Side-chain swaps in an antibody Fv against a Micromonospora flavin reductase

The surface this Fv covered on the Micromonospora flavin reductase was mostly loop: a long N-terminal stretch rich in glycine, proline and hydrophobic side chains, flanked by a polar helix and a short loop from later in the chain. All structures and binding effects described here were computed, and none was measured in an experiment.

Target: MTTHGPVMPIWSCGGCGLPWPCTTRKRELRAEYADAPVSLALYLGGYLVQATEDMPWTPAGVLHRRFLGWARR

Starting Fv: VH: QVQLVQSGAEVKKPGASVKVSCKASGYTFTSQAIHWVRQAPGQGLEWMGYIDPKDGGTSYHQNFKDRVTMTRDTSISTAYMELSRLRSDDTAVYYCARTRISKRTLTLEEIWGQGTTVTVSS VL: DIVMSQSPSSLSASVGDRVTITCKSSQSLLDSPLGLSPSAWYQQKPGKSPKLLIYWLSNRASGVPDRFSGSGSGTDFTLTISSLQPEDFATYYCQQSDDEWTFGQGTKLEIK

Modelled complex:
Amino acid sequence: MTTHGPVMPIWSCGGCGLPWPCTTRKRELRAEYADAPVSLALYLGGYLVQATEDMPWTPAGVLHRRFLGWARR
Amino acid sequence: QVQLVQSGAEVKKPGASVKVSCKASGYTFTSQAIHWVRQAPGQGLEWMGYIDPKDGGTSYHQNFKDRVTMTRDTSISTAYMELSRLRSDDTAVYYCARTRISKRTLTLEEIWGQGTTVTVSS
Amino acid sequence: DIVMSQSPSSLSASVGDRVTITCKSSQSLLDSPLGLSPSAWYQQKPGKSPKLLIYWLSNRASGVPDRFSGSGSGTDFTLTISSLQPEDFATYYCQQSDDEWTFGQGTKLEIK
């Protein structure tokens, strides 16, 4: 159970106060999903859908890079 | 009741290292990140990074990542910031801070340590 | 880094005055339908640590008097003190937390 979850609708990390996913959460998720990149993309994609509803003025490409772009490789 | 208490003032020569401590009390130390911020005399505030006390993971600002090391000791609820290869422009007050976000009330609380003066002079 | 450009750098005012301090970010901060932008304002008195006044654009921190208010959107942010009190003599900093933390250079408020 992580302390670095998103606080909606601001999408700040509850553990550090910086934008979610934060550096710590990315590290945790890389370790948890090390052999499961499709599962990680589905996990993050669920949050991305909610984020587009909370931040409708933010361009979709910006949100896609924030939530999914770091997880490539 | 909730407070961050920092170690006392330090005087260092260029090239030395300094390690500042930040002792937390009144809350669960491992629940929230500790941020470090410095302020040179007569200047504004400069963020250095944070440590997650639960696993010791860090995120450093690019300007400091080659010289800063943040650690913690969970047994005494204490975070540390060490800055190496000190220069005269590292003379500053160094603060620790903790931000807590309540999901239930959607509110933010923030507590700062009292600051630690580090003076770097020949 | 997102640069926060604060103005004025210093200001003199009398008790009871309405004071406005502004801050401009180098890029638009994230915004939500609820107006929850990751911007904040701090007060710092000489020899003391910074004190959080306003977070997420317009939310007052616990214990902060209602004469302090924050507003703005996009790149433009404002701290307003509606009726200046003697204890408000301090330096004020804006802050963004959308990409790390960065602070404005400060506004020194002197009371005549």

Binder residues are marked heavy or light and numbered sequentially along each chain, not by an antibody scheme. Residues without a chain label belong to the target. Each variant was compared with the parent sequence, meaning the best design up to that point.

Variant 1. When light D98F and E100V were introduced, predicted binding was essentially unchanged. The two CDR-L3 acids had only grazed Pro19 and Leu18, respectively, and their hydrophobic replacements did the same. Both positions were probably too peripheral to bury much surface. Despite some new packing elsewhere, the swaps were not kept.

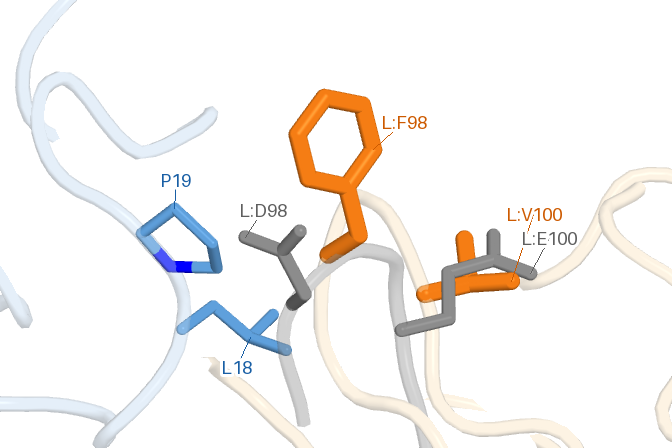
Light D98F and E100V beside target Leu18 and Pro19, with old side chains gray, new ones orange and target residues blue. Each close-up shows one of several predicted models, with close polar atoms joined by dashes; a bond that most other predictions lack is treated as absent in the text.

Variant 2. Let's talk about heavy Y50F with light D98N. The pair hurt predicted binding and was dropped. Heavy Tyr50, in CDR-H2, had rested against Cys16 and Leu18 and hydrogen-bonded to Thr24, whereas light Asp98 hardly reached Pro19. The variant could not be placed reliably on the target. The missing tyrosine hydroxyl was the likelier cause, though this pair did not isolate it.

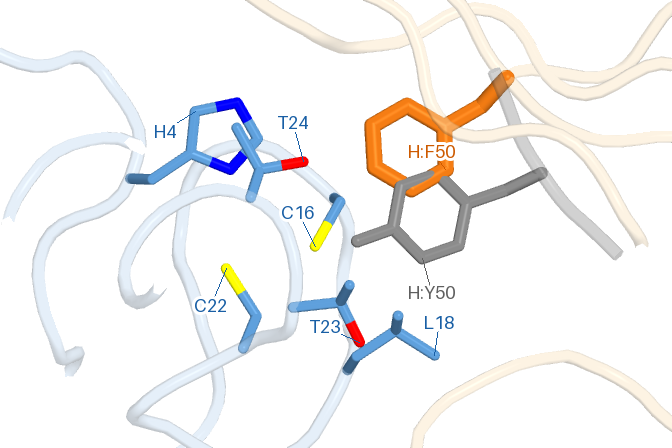
Heavy Y50F among target Cys16, Leu18, Thr23 and Thr24.

Variant 3. The binder was modified through heavy S59G, and its predicted affinity fell. This CDR-H2 serine had sat against Thr23 on the helix, and without it no dependable binding geometry emerged. Glycine removes the side chain and frees the backbone, and either effect could have mattered. The serine stayed.

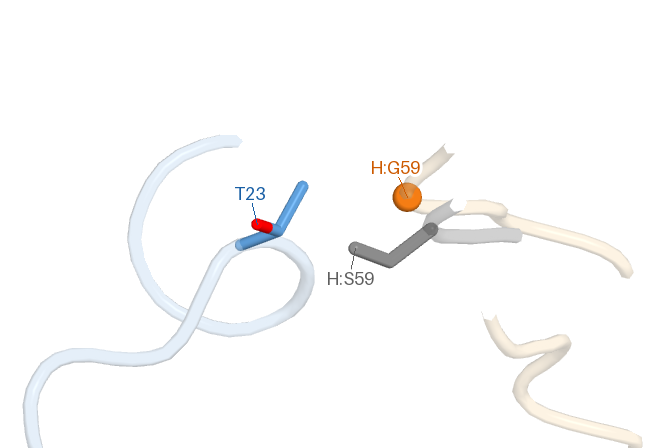
Heavy S59G next to target Thr23.

Variant 4. When heavy G57D and I101L went into the parent sequence, modelled binding was greatly weakened. Heavy Gly57 had skimmed Arg27, and heavy Ile101 in CDR-H3 had leaned on Val7. An acid near arginine looks attractive, but replacing glycine can strain a turn, and leucine branches differently from isoleucine. The complex was too uncertain to test either idea, and neither swap was kept.

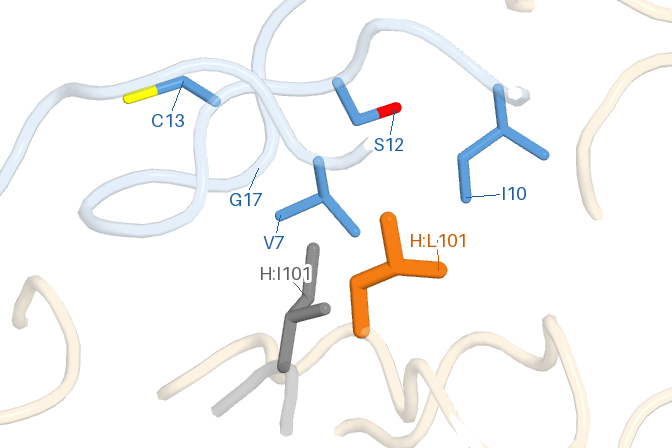
Heavy I101L with target Val7, Ile10, Ser12 and Cys13.

Variant 5. Consider heavy K54L, I101L and L106R with light P33L. They hurt predicted binding badly and were discarded. In the parent sequence, heavy Lys54 hydrogen-bonded to the Met1 backbone, heavy Ile101 and Leu106 covered Val7 and Pro9, and light Pro33 met Asp54 and Pro56. Arginine may have suited the nonpolar Pro9 poorly, but with four swaps and no trustworthy structure, the cause stayed open.

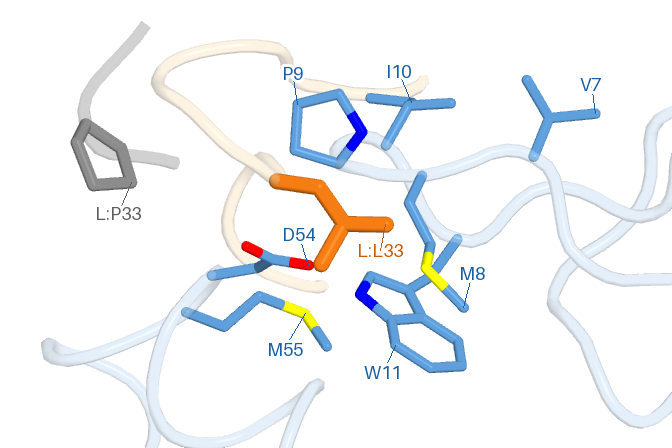
Light P33L, overlaid on the parent pose, with target Pro9, Ile10, Asp54 and Met55.

Variant 6. With heavy D55N and I101R plus light D31E and S32D, expected affinity fell sharply. Neutralizing heavy Asp55 might have eased repulsion from Glu28, but heavy Arg101 put a charge where isoleucine had contacted Val7. Light Asp31 had brushed Met55, and light Ser32 lay near Trp57 and Asp54, where another acid could be unwelcome. No clear pose emerged to separate these effects, and the set was dropped.

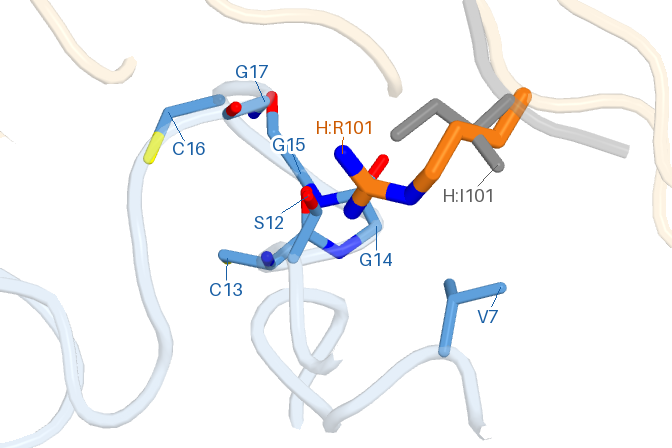
Heavy I101R, overlaid on the parent pose, with target Val7 and Ser12 through Gly17.

Variant 7. When light L30S was introduced, computed binding stayed about the same. The CDR-L1 leucine had lain against Thr58, while serine made only glancing contact with Met55, Thr58 and Arg66. That packing apparently contributed little, and the parent sequence stood.

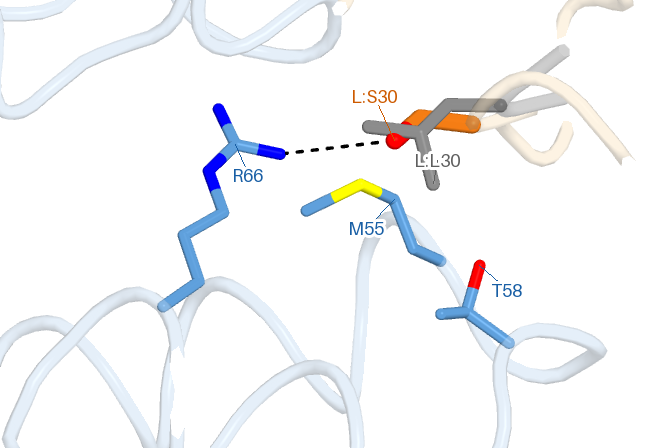
Light L30S near target Met55, Thr58 and Arg66.

Variant 8. Let's talk about heavy D52T and S59Q with light W56V and W101I. They severely hurt predicted binding and were not retained. Heavy Asp52 had hydrogen-bonded to His4, heavy Ser59 met Thr23, light Trp56 covered Ile10 and light Trp101 just reached Leu18. Shrinking both tryptophans could have left gaps, but the variant had no credible placement and no single swap could be blamed.

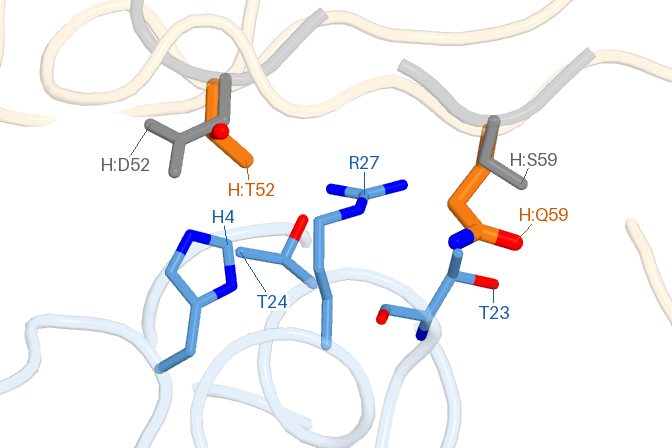
Heavy D52T and S59Q, overlaid on the parent pose, with target His4, Thr23, Thr24 and Arg27.

Variant 9. The binder was modified through light W101Y, and its predicted affinity rose. Where the CDR-L3 tryptophan had only grazed Leu18, tyrosine settled against it and hydrogen-bonded to the Cys16 backbone. A slimmer ring with a polar tip seemed to suit a loop offering both a hydrophobic side chain and accessible backbone. Elsewhere, light Asp31 gained packing with Trp57, while heavy Leu106 eased off Pro9 and light Pro33 off Asp54. This became the parent sequence.

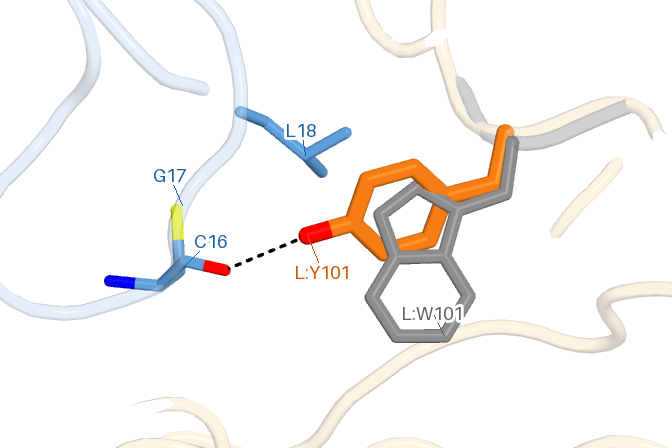
Light W101Y with target Cys16, Gly17 and Leu18.

Variant 10. When heavy Y50F alone entered the new parent sequence, modelled binding was greatly weakened, and the Fv had no well-defined position. Phenylalanine keeps the ring that had covered Cys16 and Leu18 but lacks the hydroxyl. This pointed to hydrogen bonding with the side chain and backbone of Thr24 as an anchor, consistent with variant 2. The tyrosine stayed.

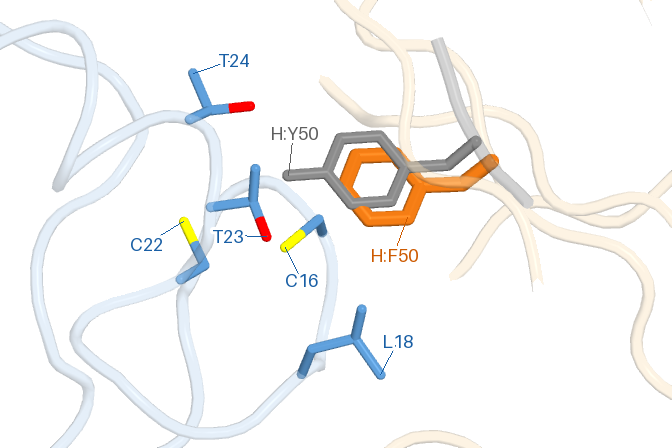
Heavy Y50F with target Cys16, Leu18, Cys22, Thr23 and Thr24.

Variant 11. Take heavy S31P with light P33G, W56L and Y101F. They did heavy damage to predicted binding and were dropped. Heavy Ser31 had only skirted Thr3, while light Pro33 and Trp56 contacted Pro56 and Ile10. Light Phe101 lacked the hydroxyl for bonding to Cys16, and the proline and glycine swaps may have reshaped their loops. Without a reliable complex, these remained possibilities.

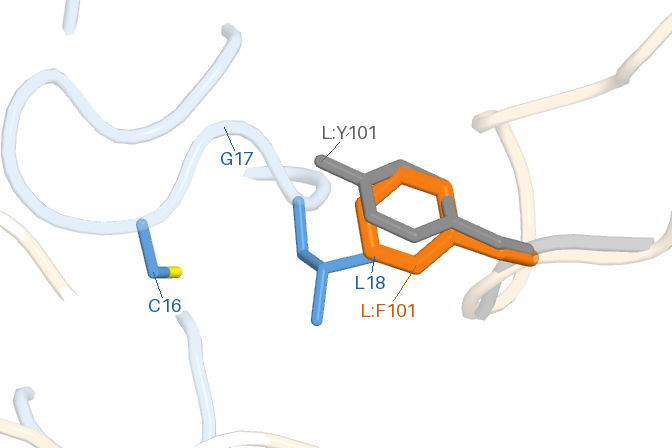
Light Y101F, overlaid on the parent pose, with target Cys16, Gly17 and Leu18.

Variant 12. With heavy L106I and light S97G, computed affinity fell. Heavy Ile106 brushed Val7, Met8 and Pro9 just as leucine had, and light Gly97 added a faint touch on Leu18 to the one on Pro19. The pose shifted, however. Heavy Ser59 lost its hydrogen bond to Thr23, and packing at Thr24 and Trp57 loosened, while hydrogen bonds formed to Thr3 and Gly17. This mixed exchange did not clearly explain the decline, and the swaps were left behind.

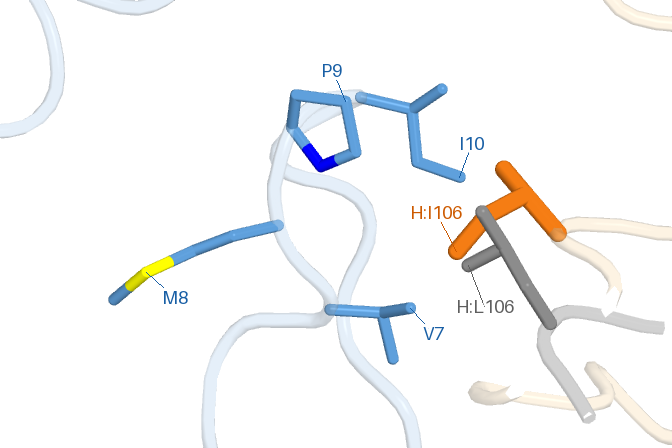
Heavy L106I alongside target Val7, Met8, Pro9 and Ile10.

Variant 13. When light S32Y was introduced, predicted binding weakened. Serine had scarcely touched Asp54 and Trp57, whereas tyrosine pressed against Ile10 and hydrogen-bonded to Ser12. Other residues gained packing at Pro9 and Pro19, but light Pro33 lost Pro56, light Leu36 lost Pro9 and heavy Asp52 lost Thr24. Accommodating the ring may have cost more than its contacts returned, and it was not kept.

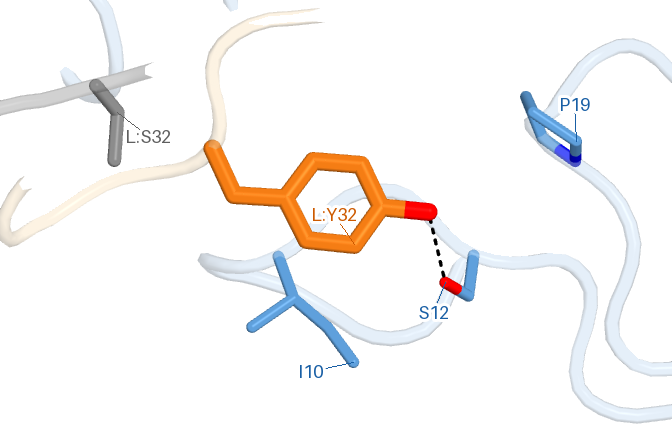
Light S32Y with target Ile10, Ser12 and Pro19, the old binder overlaid on the new pose.

Variant 14. Let's talk about heavy K103R with light P33Y. The pair helped predicted binding. In CDR-H3, arginine kept lysine's contact with Val7 and its hydrogen bond to the Pro6 backbone, and also bonded to the Gly5 backbone, plausibly through its broader donor group. Light Tyr33 kept proline's Pro56 contact, spread over Pro9, Asp54 and Trp57, and made a main-chain hydrogen bond with Asp54. Light Ser32 also gained Pro9. Both swaps were carried forward, with their separate shares unknown.

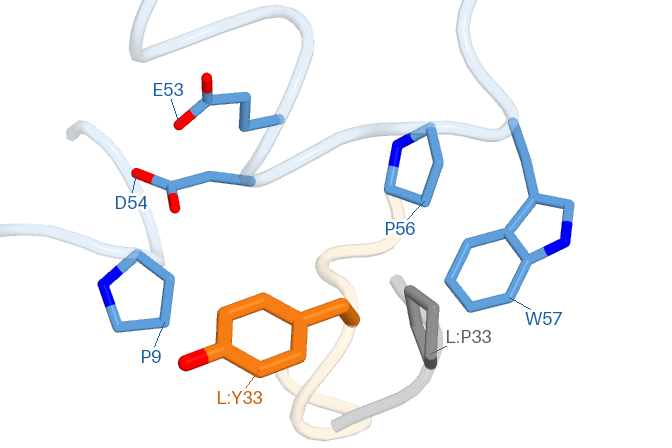
Light P33Y with target Pro9, Asp54, Pro56 and Trp57.

Variant 15. The binder was modified through heavy T99V and light Y33P, L34Y and L36Y, and its predicted affinity rose. The restored light Pro33 held Pro56 and Trp57 but gave up Pro9 and Asp54. Light Tyr34 covered both, where leucine had reached only Pro9, so the aromatic role seemed to move one position along. Light Tyr36 kept leucine's contacts with Pro9 and Ile10, and light Ser32 lost Pro9. Heavy Val99 grazed Cys16 and Gly17, where threonine had made no lasting contact. All four swaps were kept, though none was tested alone.

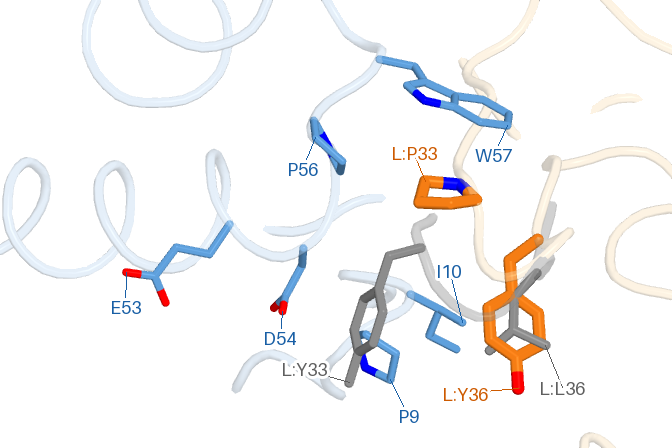
Light Y33P and L36Y with target Pro9, Ile10, Asp54, Pro56 and Trp57.

Variant 15 was the best overall, with far better predicted binding than the start and a confidently modelled interface. It carried heavy T99V and K103R and light L34Y, L36Y and W101Y.

Final Fv: VH: QVQLVQSGAEVKKPGASVKVSCKASGYTFTSQAIHWVRQAPGQGLEWMGYIDPKDGGTSYHQNFKDRVTMTRDTSISTAYMELSRLRSDDTAVYYCARVRISRRTLTLEEIWGQGTTVTVSS VL: DIVMSQSPSSLSASVGDRVTITCKSSQSLLDSPYGYSPSAWYQQKPGKSPKLLIYWLSNRASGVPDRFSGSGSGTDFTLTISSLQPEDFATYYCQQSDDEYTFGQGTKLEIK

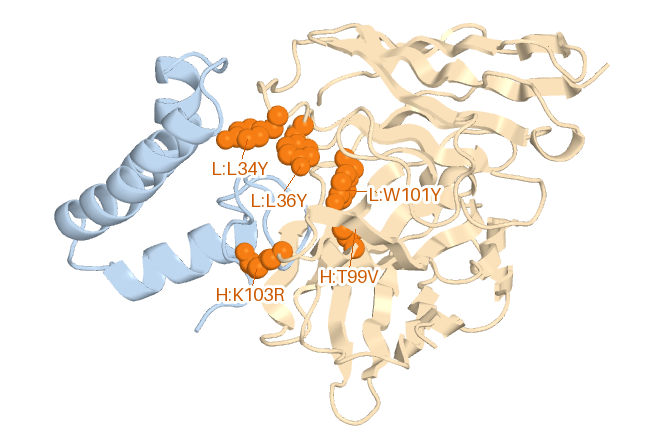
The final complex, with the target pale blue, the binder pale orange and side chains that differ from the start as orange spheres.

So what did this target want? The predictions favored a cluster around Cys16 and Leu18, built from heavy Ala33, His35, Trp47 and Tyr50 and light Tyr101. Single swaps gave the firmest lessons: tyrosine over phenylalanine at heavy 50 beside Thr24, serine over glycine at heavy 59 beside Thr23, and tyrosine over tryptophan at light 101. Grouped swaps more tentatively favored heavy Ile101 and Arg103 against Val7, and aromatic rings at light 34, 36 and 56 over Pro9 and Ile10. Light Tyr101 and heavy Arg103 kept their packing in the final model but not their earlier hydrogen bonds, so fit may have mattered more there.

The predictions disfavored a bulky ring at light 32 and every combination that replaced heavy Ile101 or light Trp56, and they showed no benefit from adding hydrophobic side chains at the peripheral light 98 and 100.